# Variants of a minibinder against a bacterial Lrp/AsnC family regulator

The starting design was a helical minibinder of 66 residues, set against a bacterial transcriptional regulator of the Lrp/AsnC family.

Target sequence: MARSKVGPLFKGSMSMQKGIIHGLVFIQTWGESTELLRILKHNRHVISIFHIMGRHSYLVDVNFDNKDQLEEWIGLMKALKLASGVPTVIAIQSNKVIDVFKQKEDFTLENYTALKGGNHMFMMIDNPHDDEALIAALAKYPEVHTILHVQGEHSFIVEVLTDDYDRYRDMLKGLKRLESVWRIETQEVISVPKYRNHVLDESGKLVKPQQDIRELYVL

Starting design: SEDYELSDDELAELERRGLSEEDFRAFLRSAGLTVEDGEDFYLGVLFFEADIELKTNPEARRKYMN

This is the structural model for those sequences.
Amino acid sequence: MARSKVGPLFKGSMSMQKGIIHGLVFIQTWGESTELLRILKHNRHVISIFHIMGRHSYLVDVNFDNKDQLEEWIGLMKALKLASGVPTVIAIQSNKVIDVFKQKEDFTLENYTALKGGNHMFMMIDNPHDDEALIAALAKYPEVHTILHVQGEHSFIVEVLTDDYDRYRDMLKGLKRLESVWRIETQEVISVPKYRNHVLDESGKLVKPQQDIRELYVL
Amino acid sequence: SEDYELSDDELAELERRGLSEEDFRAFLRSAGLTVEDGEDFYLGVLFFEADIELKTNPEARRKYMN
């Protein structure tokens, strides 16, 4: 279900190649995470890193050639504490992106940094039926920048950027009124160490562009 | 593909750990890790040793690869 039923209006220039795995990986860390962050920044399969507030420390947008690569990478991340003797990763929860219904292509580094002072949120939505109603409702909000249909504990992961918290709250209220929506969990982004293959400093300025692009899903 | 040139000390470190430079570089490519300085090298070695442990120890594989 979940194909481009929202039609050309939401179909960006992004194409999903057969066999490419686009993952959204939540990582819960213990204590100091400087080494983990460095490893994530310097991995060409890691497209974006979001430092989030909640039970997980990071949401990581990854791109692999196949499911085995993703599973091996997750295993390596968990096993790091075995080799180092210092536990860093507590838990990893991965979500496979099945379909993309909206991704604003005009989201450049410049546009993102201009909005950094506002609210940057990820909404995890449980929507067990009638995906079309949810997608249509989400698509009406200009604050909704990315709509991802995922396989995992949740049905959708939705990126929201806005400078108007009242409008965001009104959007949440409207979405919760949909009978198909069973639960919405929101996690606020604190900082973005890497965005669409660009490493950023604390102020959101480009530190180092990646040489090779693994952004097949986020172009 | 490029290449961080390992220093003599870093080459000696791989030898001390019983690790092949060729295997290390192959691991970095497959894992997607880049090395730009000595701290990256050290972290890469830790990841490489974890990879070896996962591939050679069935108990470790069951614990971390589920």

The binder's third helix lay across a largely hydrophobic surface, with Leu43, Phe47, Ala50 and Leu54 facing target residues that included Ile39, Leu76, Ala79 and Leu80. The end of helix 2 and the following loop formed hydrogen bonds along target His42 to Arg44. Nearby, binder Asp37 and Asp40 made salt bridges with target Arg38, and binder Glu36 paired with target Lys208. All structures and outcomes described here were predicted by computation, and none was measured.

## Helix 3 and the loop leading into it

Mutating glutamate 53 to phenylalanine reduced predicted binding. Glu53, in helix 3, had rested against target Leu82. An aromatic ring might seem a reasonable partner for leucine, but the variant could not be placed reliably on the target, so the cause remained unclear.

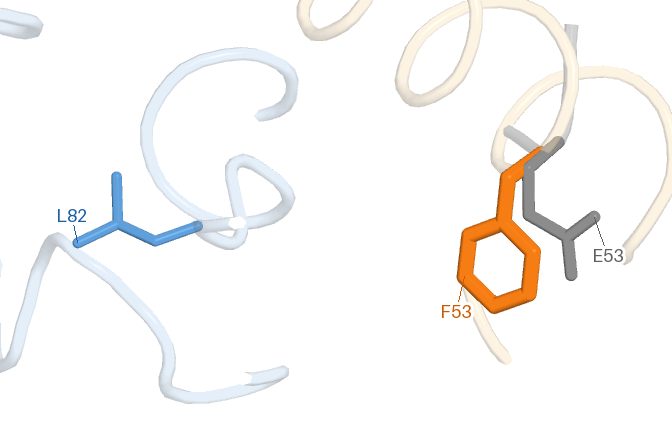
Glutamate 53 to phenylalanine beside target Leu82, with the old side chain in gray, the new one in orange and target residues in blue. Dashes in these pictures mark polar contacts in a single prediction; the discussion ignores those that don't recur across predictions.

Aspartate 40 to tryptophan was predicted to weaken binding greatly. From helix 3, Asp40 had made a salt bridge with target Arg38 and a hydrogen bond to target His42. The variant had no dependable binding mode, plausibly because a bulky, neutral indole cannot replace a small carboxylate between these polar partners.

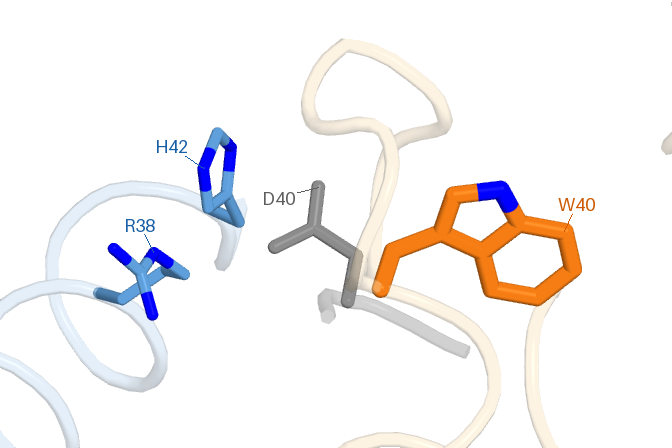
Aspartate 40 to tryptophan, with target Arg38 and His42.

Predicted binding also fell sharply with glycine 32 to threonine. The backbone of this loop glycine had been hydrogen-bonded to the backbone of target Arg44, and without it the binder's position became uncertain. Glycine allows close approaches and backbone angles that a branched residue resists, which may explain the loss.

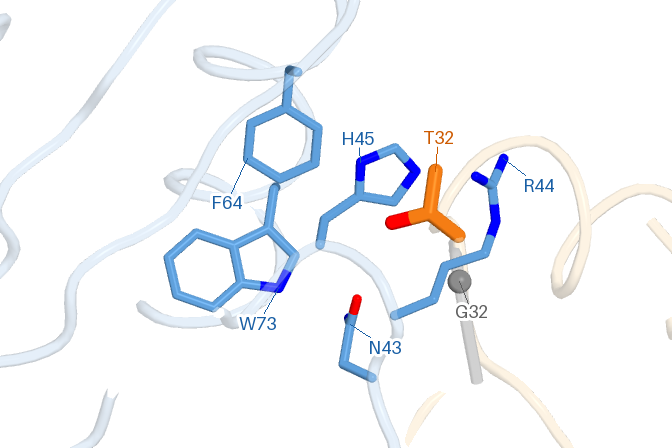
Glycine 32 to threonine among target Asn43, Arg44, His45, Phe64 and Trp73.

Changing glutamate 36 to glutamine improved predicted binding, and this variant replaced the start as the best design so far. The loop residue gave up its salt bridge with target Lys208, and the neutral amide only grazed that lysine and target His42. These contacts did not explain the gain, although they suggested that the salt bridge was dispensable.

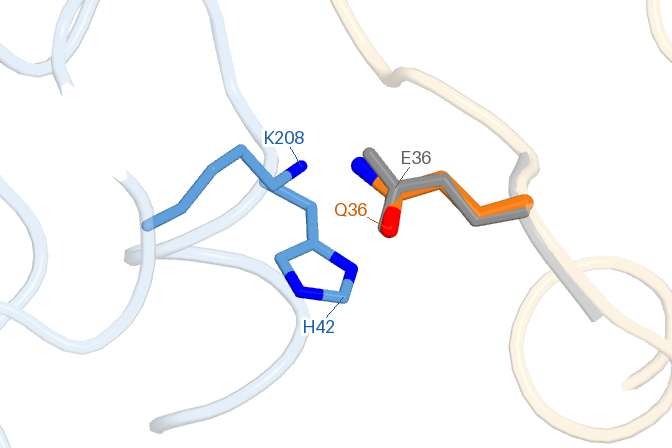
Glutamate 36 to glutamine, with target His42 and Lys208.

On the Gln36 background, aspartate 37 to histidine greatly reduced predicted binding. Asp37 had reached from the loop to pair with target Arg38, whereas the histidine variant gave no reliable complex. A mostly neutral imidazole would be a poor substitute for a negative charge beside arginine.

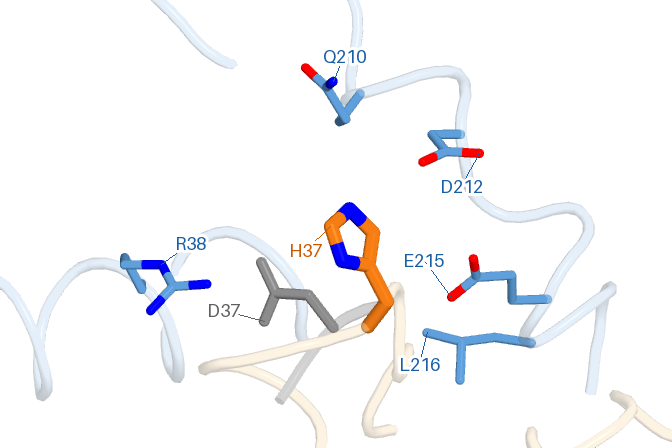
Aspartate 37 to histidine, with target Arg38, Gln210, Asp212, Glu215 and Leu216.

Alanine 50 to threonine was predicted to strengthen binding and was carried forward with Gln36. Ala50, in helix 3, had touched only Ala79 of the target, while Thr50 also reached Leu76 and Leu80. The slightly larger side chain probably filled spare room on this hydrophobic surface. Elsewhere, binder Ser30 gained a backbone hydrogen bond to target Gln69.

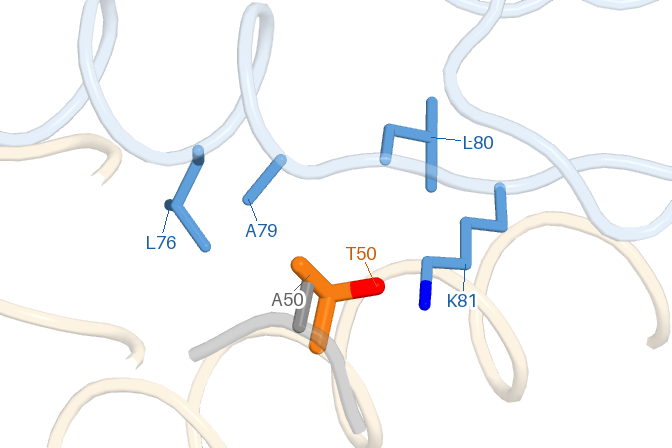
Alanine 50 to threonine, with target Leu76, Ala79, Leu80 and Lys81.

## The loop after helix 2 and the C-terminus

Combining leucine 33 to phenylalanine with threonine 34 to isoleucine caused a large reduction in predicted binding. Leu33 had lightly brushed target Ile39 and His42 to Arg44, and Thr34 had bonded to the backbone of His42 through both its own backbone and its hydroxyl. The variant could not be positioned with confidence. Isoleucine lacks that hydroxyl and phenylalanine may have crowded the loop, but neither mutation was tested alone.

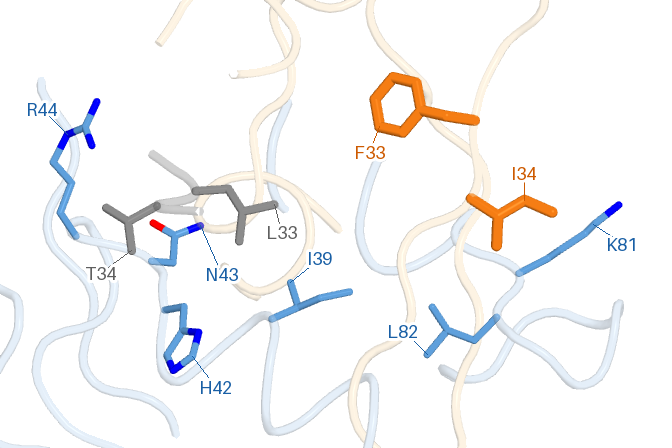
Leucine 33 to phenylalanine and threonine 34 to isoleucine, laid onto the earlier design's pose, with target Ile39, His42, Asn43 and Arg44.

With asparagine 66 to tyrosine, predicted binding was essentially unchanged, and the mutation was not kept. The binder's terminal asparagine had made no lasting contact, and tyrosine only skimmed target Lys78. A ring at the chain end probably buried too little surface to matter.

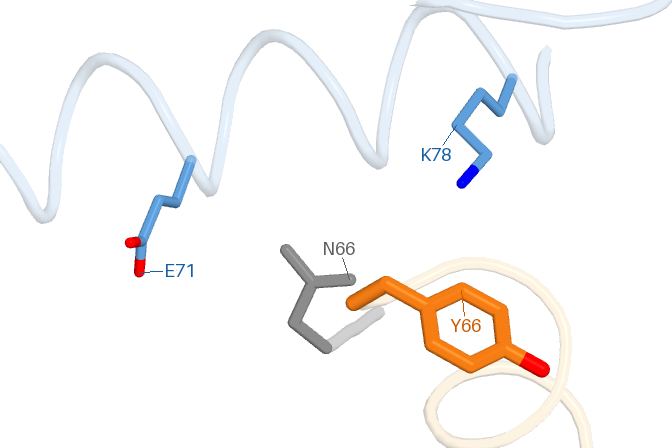
Asparagine 66 to tyrosine, with target Glu71 and Lys78.

## The acidic cluster and the middle of helix 3

Aspartate 40 to phenylalanine was predicted to weaken binding severely. The ring still lay against target His42, but the hydrogen bond to that residue and the salt bridge with target Arg38 were gone. Binder Glu39 also lost contact with Arg38. Together with the tryptophan variant, this suggested that aromatic bulk could not make up for the polar interactions of Asp40.

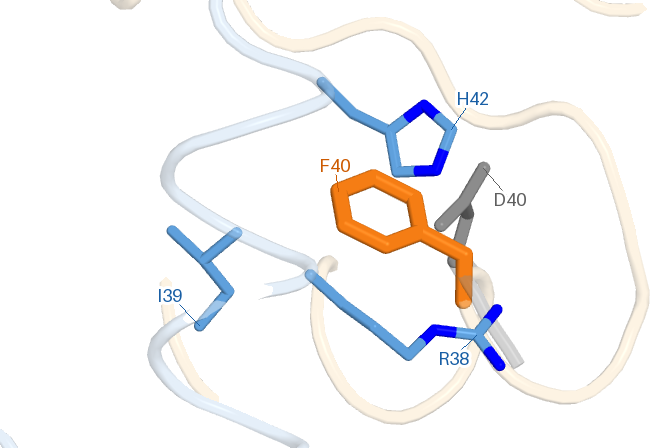
Aspartate 40 to phenylalanine, with target Arg38, Ile39 and His42.

A variant pairing glutamine 36 to leucine with aspartate 37 to tryptophan showed greatly reduced predicted binding. In the best design so far, Gln36 touched target Gln210 and Asp37 paired with target Arg38, but neither replacement held a contact. The binder shifted, bringing its Leu46 against target Leu80, while Thr34 lost its hydrogen bonds to target His42 and Leu43 parted from Arg38. Removal of the Asp37 charge was a plausible cause, as in the histidine variant, although Leu36 may have contributed.

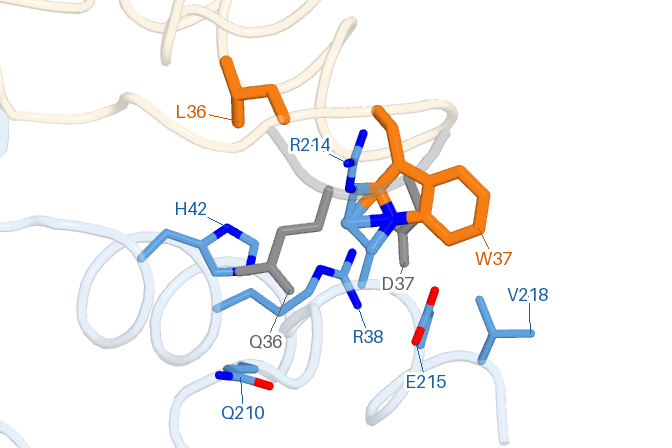
Glutamine 36 to leucine and aspartate 37 to tryptophan, with target Arg38, His42, Gln210, Arg214, Glu215 and Val218.

Predicted binding dropped steeply when aspartate 37 to glutamate accompanied phenylalanine 47 to tryptophan. Glu37 kept the salt bridge with target Arg38. In helix 3, Trp47 retained the contacts of Phe47 with target Leu76, Met77 and Leu80 and added Ile39 and Trp73. However, binder Ser30 lost its bond to target Gln69, and Asp40 no longer sat closely against target His42. Either larger side chain could have disturbed the surrounding fit.

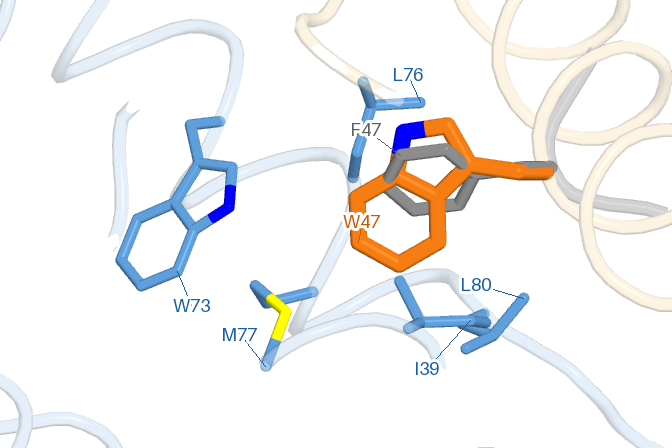
Phenylalanine 47 to tryptophan among target Ile39, Trp73, Leu76, Met77 and Leu80.

Glutamine 36 to aspartate together with phenylalanine 47 to methionine improved predicted binding, and both joined Thr50 in the best design so far. Asp36 restored a salt bridge with target Lys208. Met47 stayed against target Leu76 and Leu80 and exchanged Met77 for Ile39. A flexible side chain may suit this hydrophobic patch better than a rigid ring, but the gain could not be assigned to either mutation.

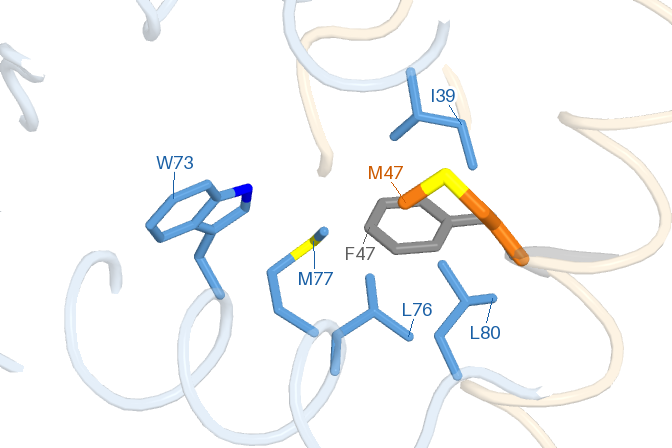
Phenylalanine 47 to methionine among target Ile39, Trp73, Leu76, Met77 and Leu80.

Aspartate 36 to glutamate left predicted binding about the same, so Asp36 stayed. Both acids paired with target Lys208, whose long, flexible side chain could presumably accommodate either length.

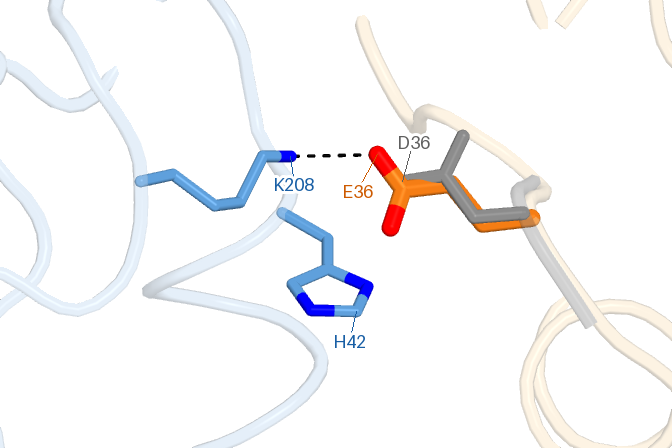
Aspartate 36 to glutamate, with target His42 and Lys208.

## Along helices 3 and 4

Leucine 43 to methionine, made with tyrosine 64 to phenylalanine, was predicted to weaken binding. Met43 kept the contacts of leucine with target Glu35 and Ile39 but lost Arg38. In helix 4, binder Phe64 met target Lys78 and Ala79 just as tyrosine had. The visible loss was at position 43, though a cost from removing the tyrosine hydroxyl could not be excluded.

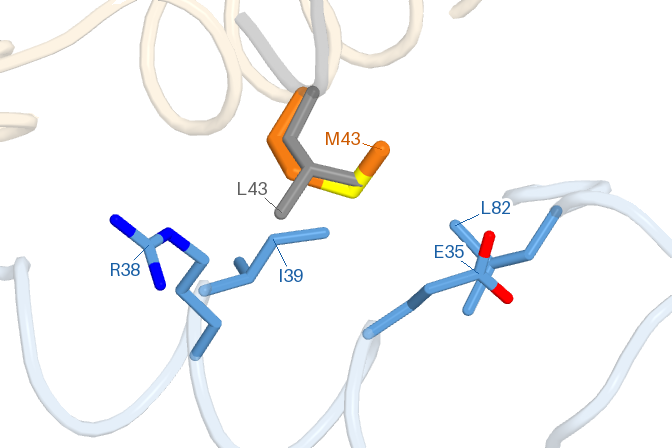
Leucine 43 to methionine, with target Glu35, Arg38, Ile39 and Leu82.

The combination of glutamate 39 to tyrosine and aspartate 40 to alanine reduced predicted binding. Both acids had formed salt bridges with target Arg38 in the best design so far. Tyr39 still leaned on the arginine, while Ala40 held neither it nor target His42. A new backbone hydrogen bond from binder Ser30 to target His45 apparently did not offset the lost charge pairing.

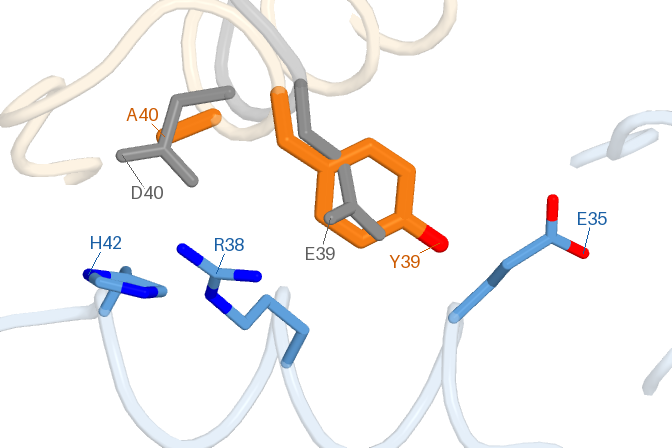
Glutamate 39 to tyrosine and aspartate 40 to alanine, with target Glu35, Arg38 and His42.

Mutating lysine 55 to isoleucine greatly reduced predicted binding. Lys55, in helix 3, had no persistent contact with the target, yet the variant yielded no trustworthy placement. The contacts offered no explanation, and an effect on the binder's own fold was only a possibility.

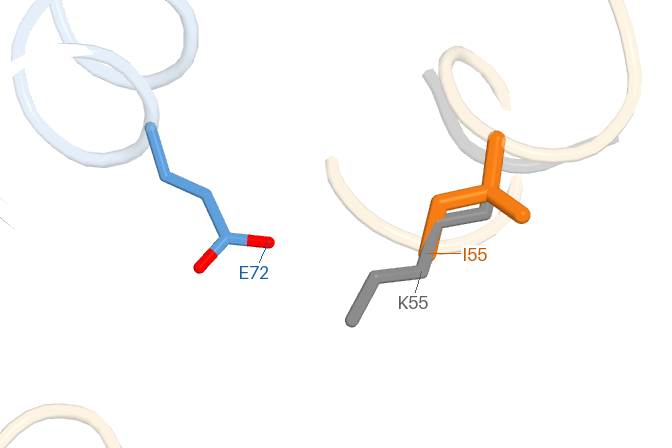
Lysine 55 to isoleucine, laid onto the earlier design's pose, with target Glu72.

Methionine 47 to leucine made no appreciable difference to predicted binding, and Met47 was retained. Leucine reached the same target residues, Ile39, Leu76 and Leu80, suggesting that this patch accepted either medium-sized hydrophobic side chain.

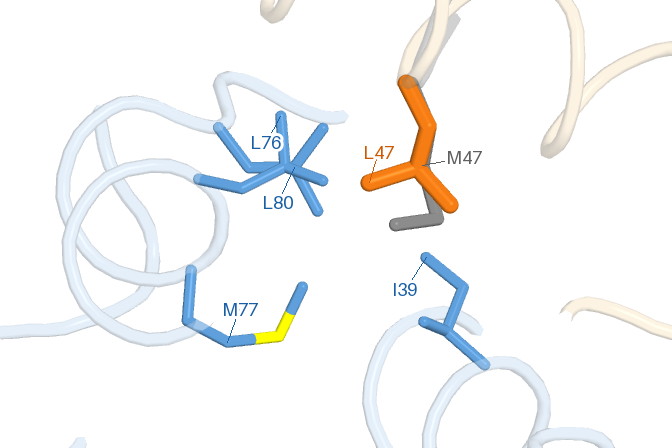
Methionine 47 to leucine, with target Ile39, Leu76, Met77 and Leu80.

## The end of helix 2

Leucine 28 to serine combined with glycine 32 to tryptophan was predicted to weaken binding. Leu28 had made glancing contact with target Arg44, which Ser28 did not maintain. Trp32 traded the backbone bond with Arg44 for one to target Asn43 and laid its ring against target Phe64, Gln69, Trp73 and Leu76. Binder Leu33 gained contact with target Ile39, but Phe27 left target Leu76 and Ala31 lost its bond to Asn43. The ring thus seemed to gain contacts at the expense of existing ones, although its effect was not separated from that of Ser28.

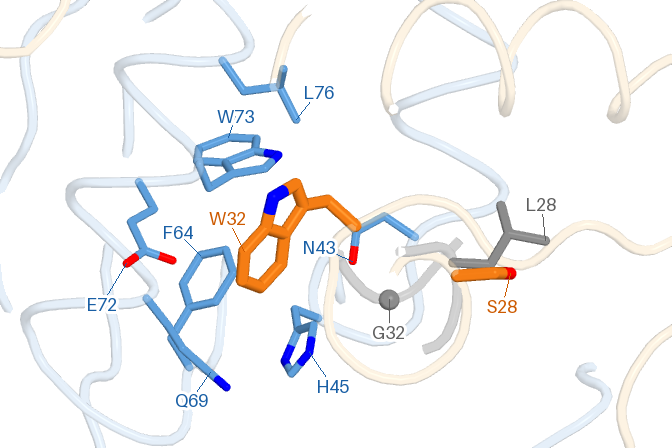
Leucine 28 to serine and glycine 32 to tryptophan, with target Asn43, His45, Phe64, Gln69, Glu72, Trp73 and Leu76.

## The whole interface

The best design overall differed from the start by glutamate 36 to aspartate, phenylalanine 47 to methionine and alanine 50 to threonine. Its predicted binding was greatly improved over the start, and its interface was modelled with confidence.

Final design: SEDYELSDDELAELERRGLSEEDFRAFLRSAGLTVDDGEDFYLGVLMFETDIELKTNPEARRKYMN

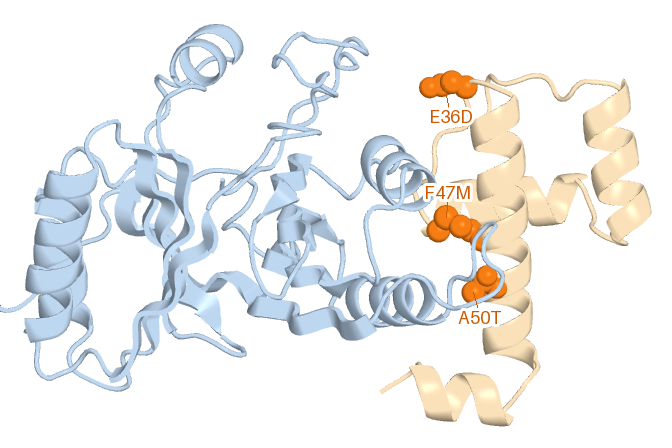
The final complex, with the target in pale blue, the binder in pale orange and the side chains that differ from the start as orange spheres.

On the target surface formed by Ile39, Leu76, Ala79 and Leu80, the predictions favored side chains of moderate size: methionine or leucine at binder position 47 and threonine at 50, with Leu43, Leu54 and Tyr64 retained around them. Around target Arg38 and His42 they favored an acidic cluster, particularly aspartate at binder positions 37 and 40. They also favored keeping Gly32 and Thr34, which bonded the binder loop to the target backbone. Position 36 was more tolerant, with glutamine preferred to glutamate in the starting design and the two acids about equal later.

The predictions argued against removing the charge at 37 or 40, adding bulk to the loop at 32 to 34, and substituting phenylalanine for Glu53 or isoleucine for Lys55. Tryptophan at 32 or 47, each tested alongside another mutation, reached more of the target in variants with weaker predicted binding. Overall, the predictions favored a close hydrophobic fit that left the backbone hydrogen bonds and the Arg38 salt bridges intact.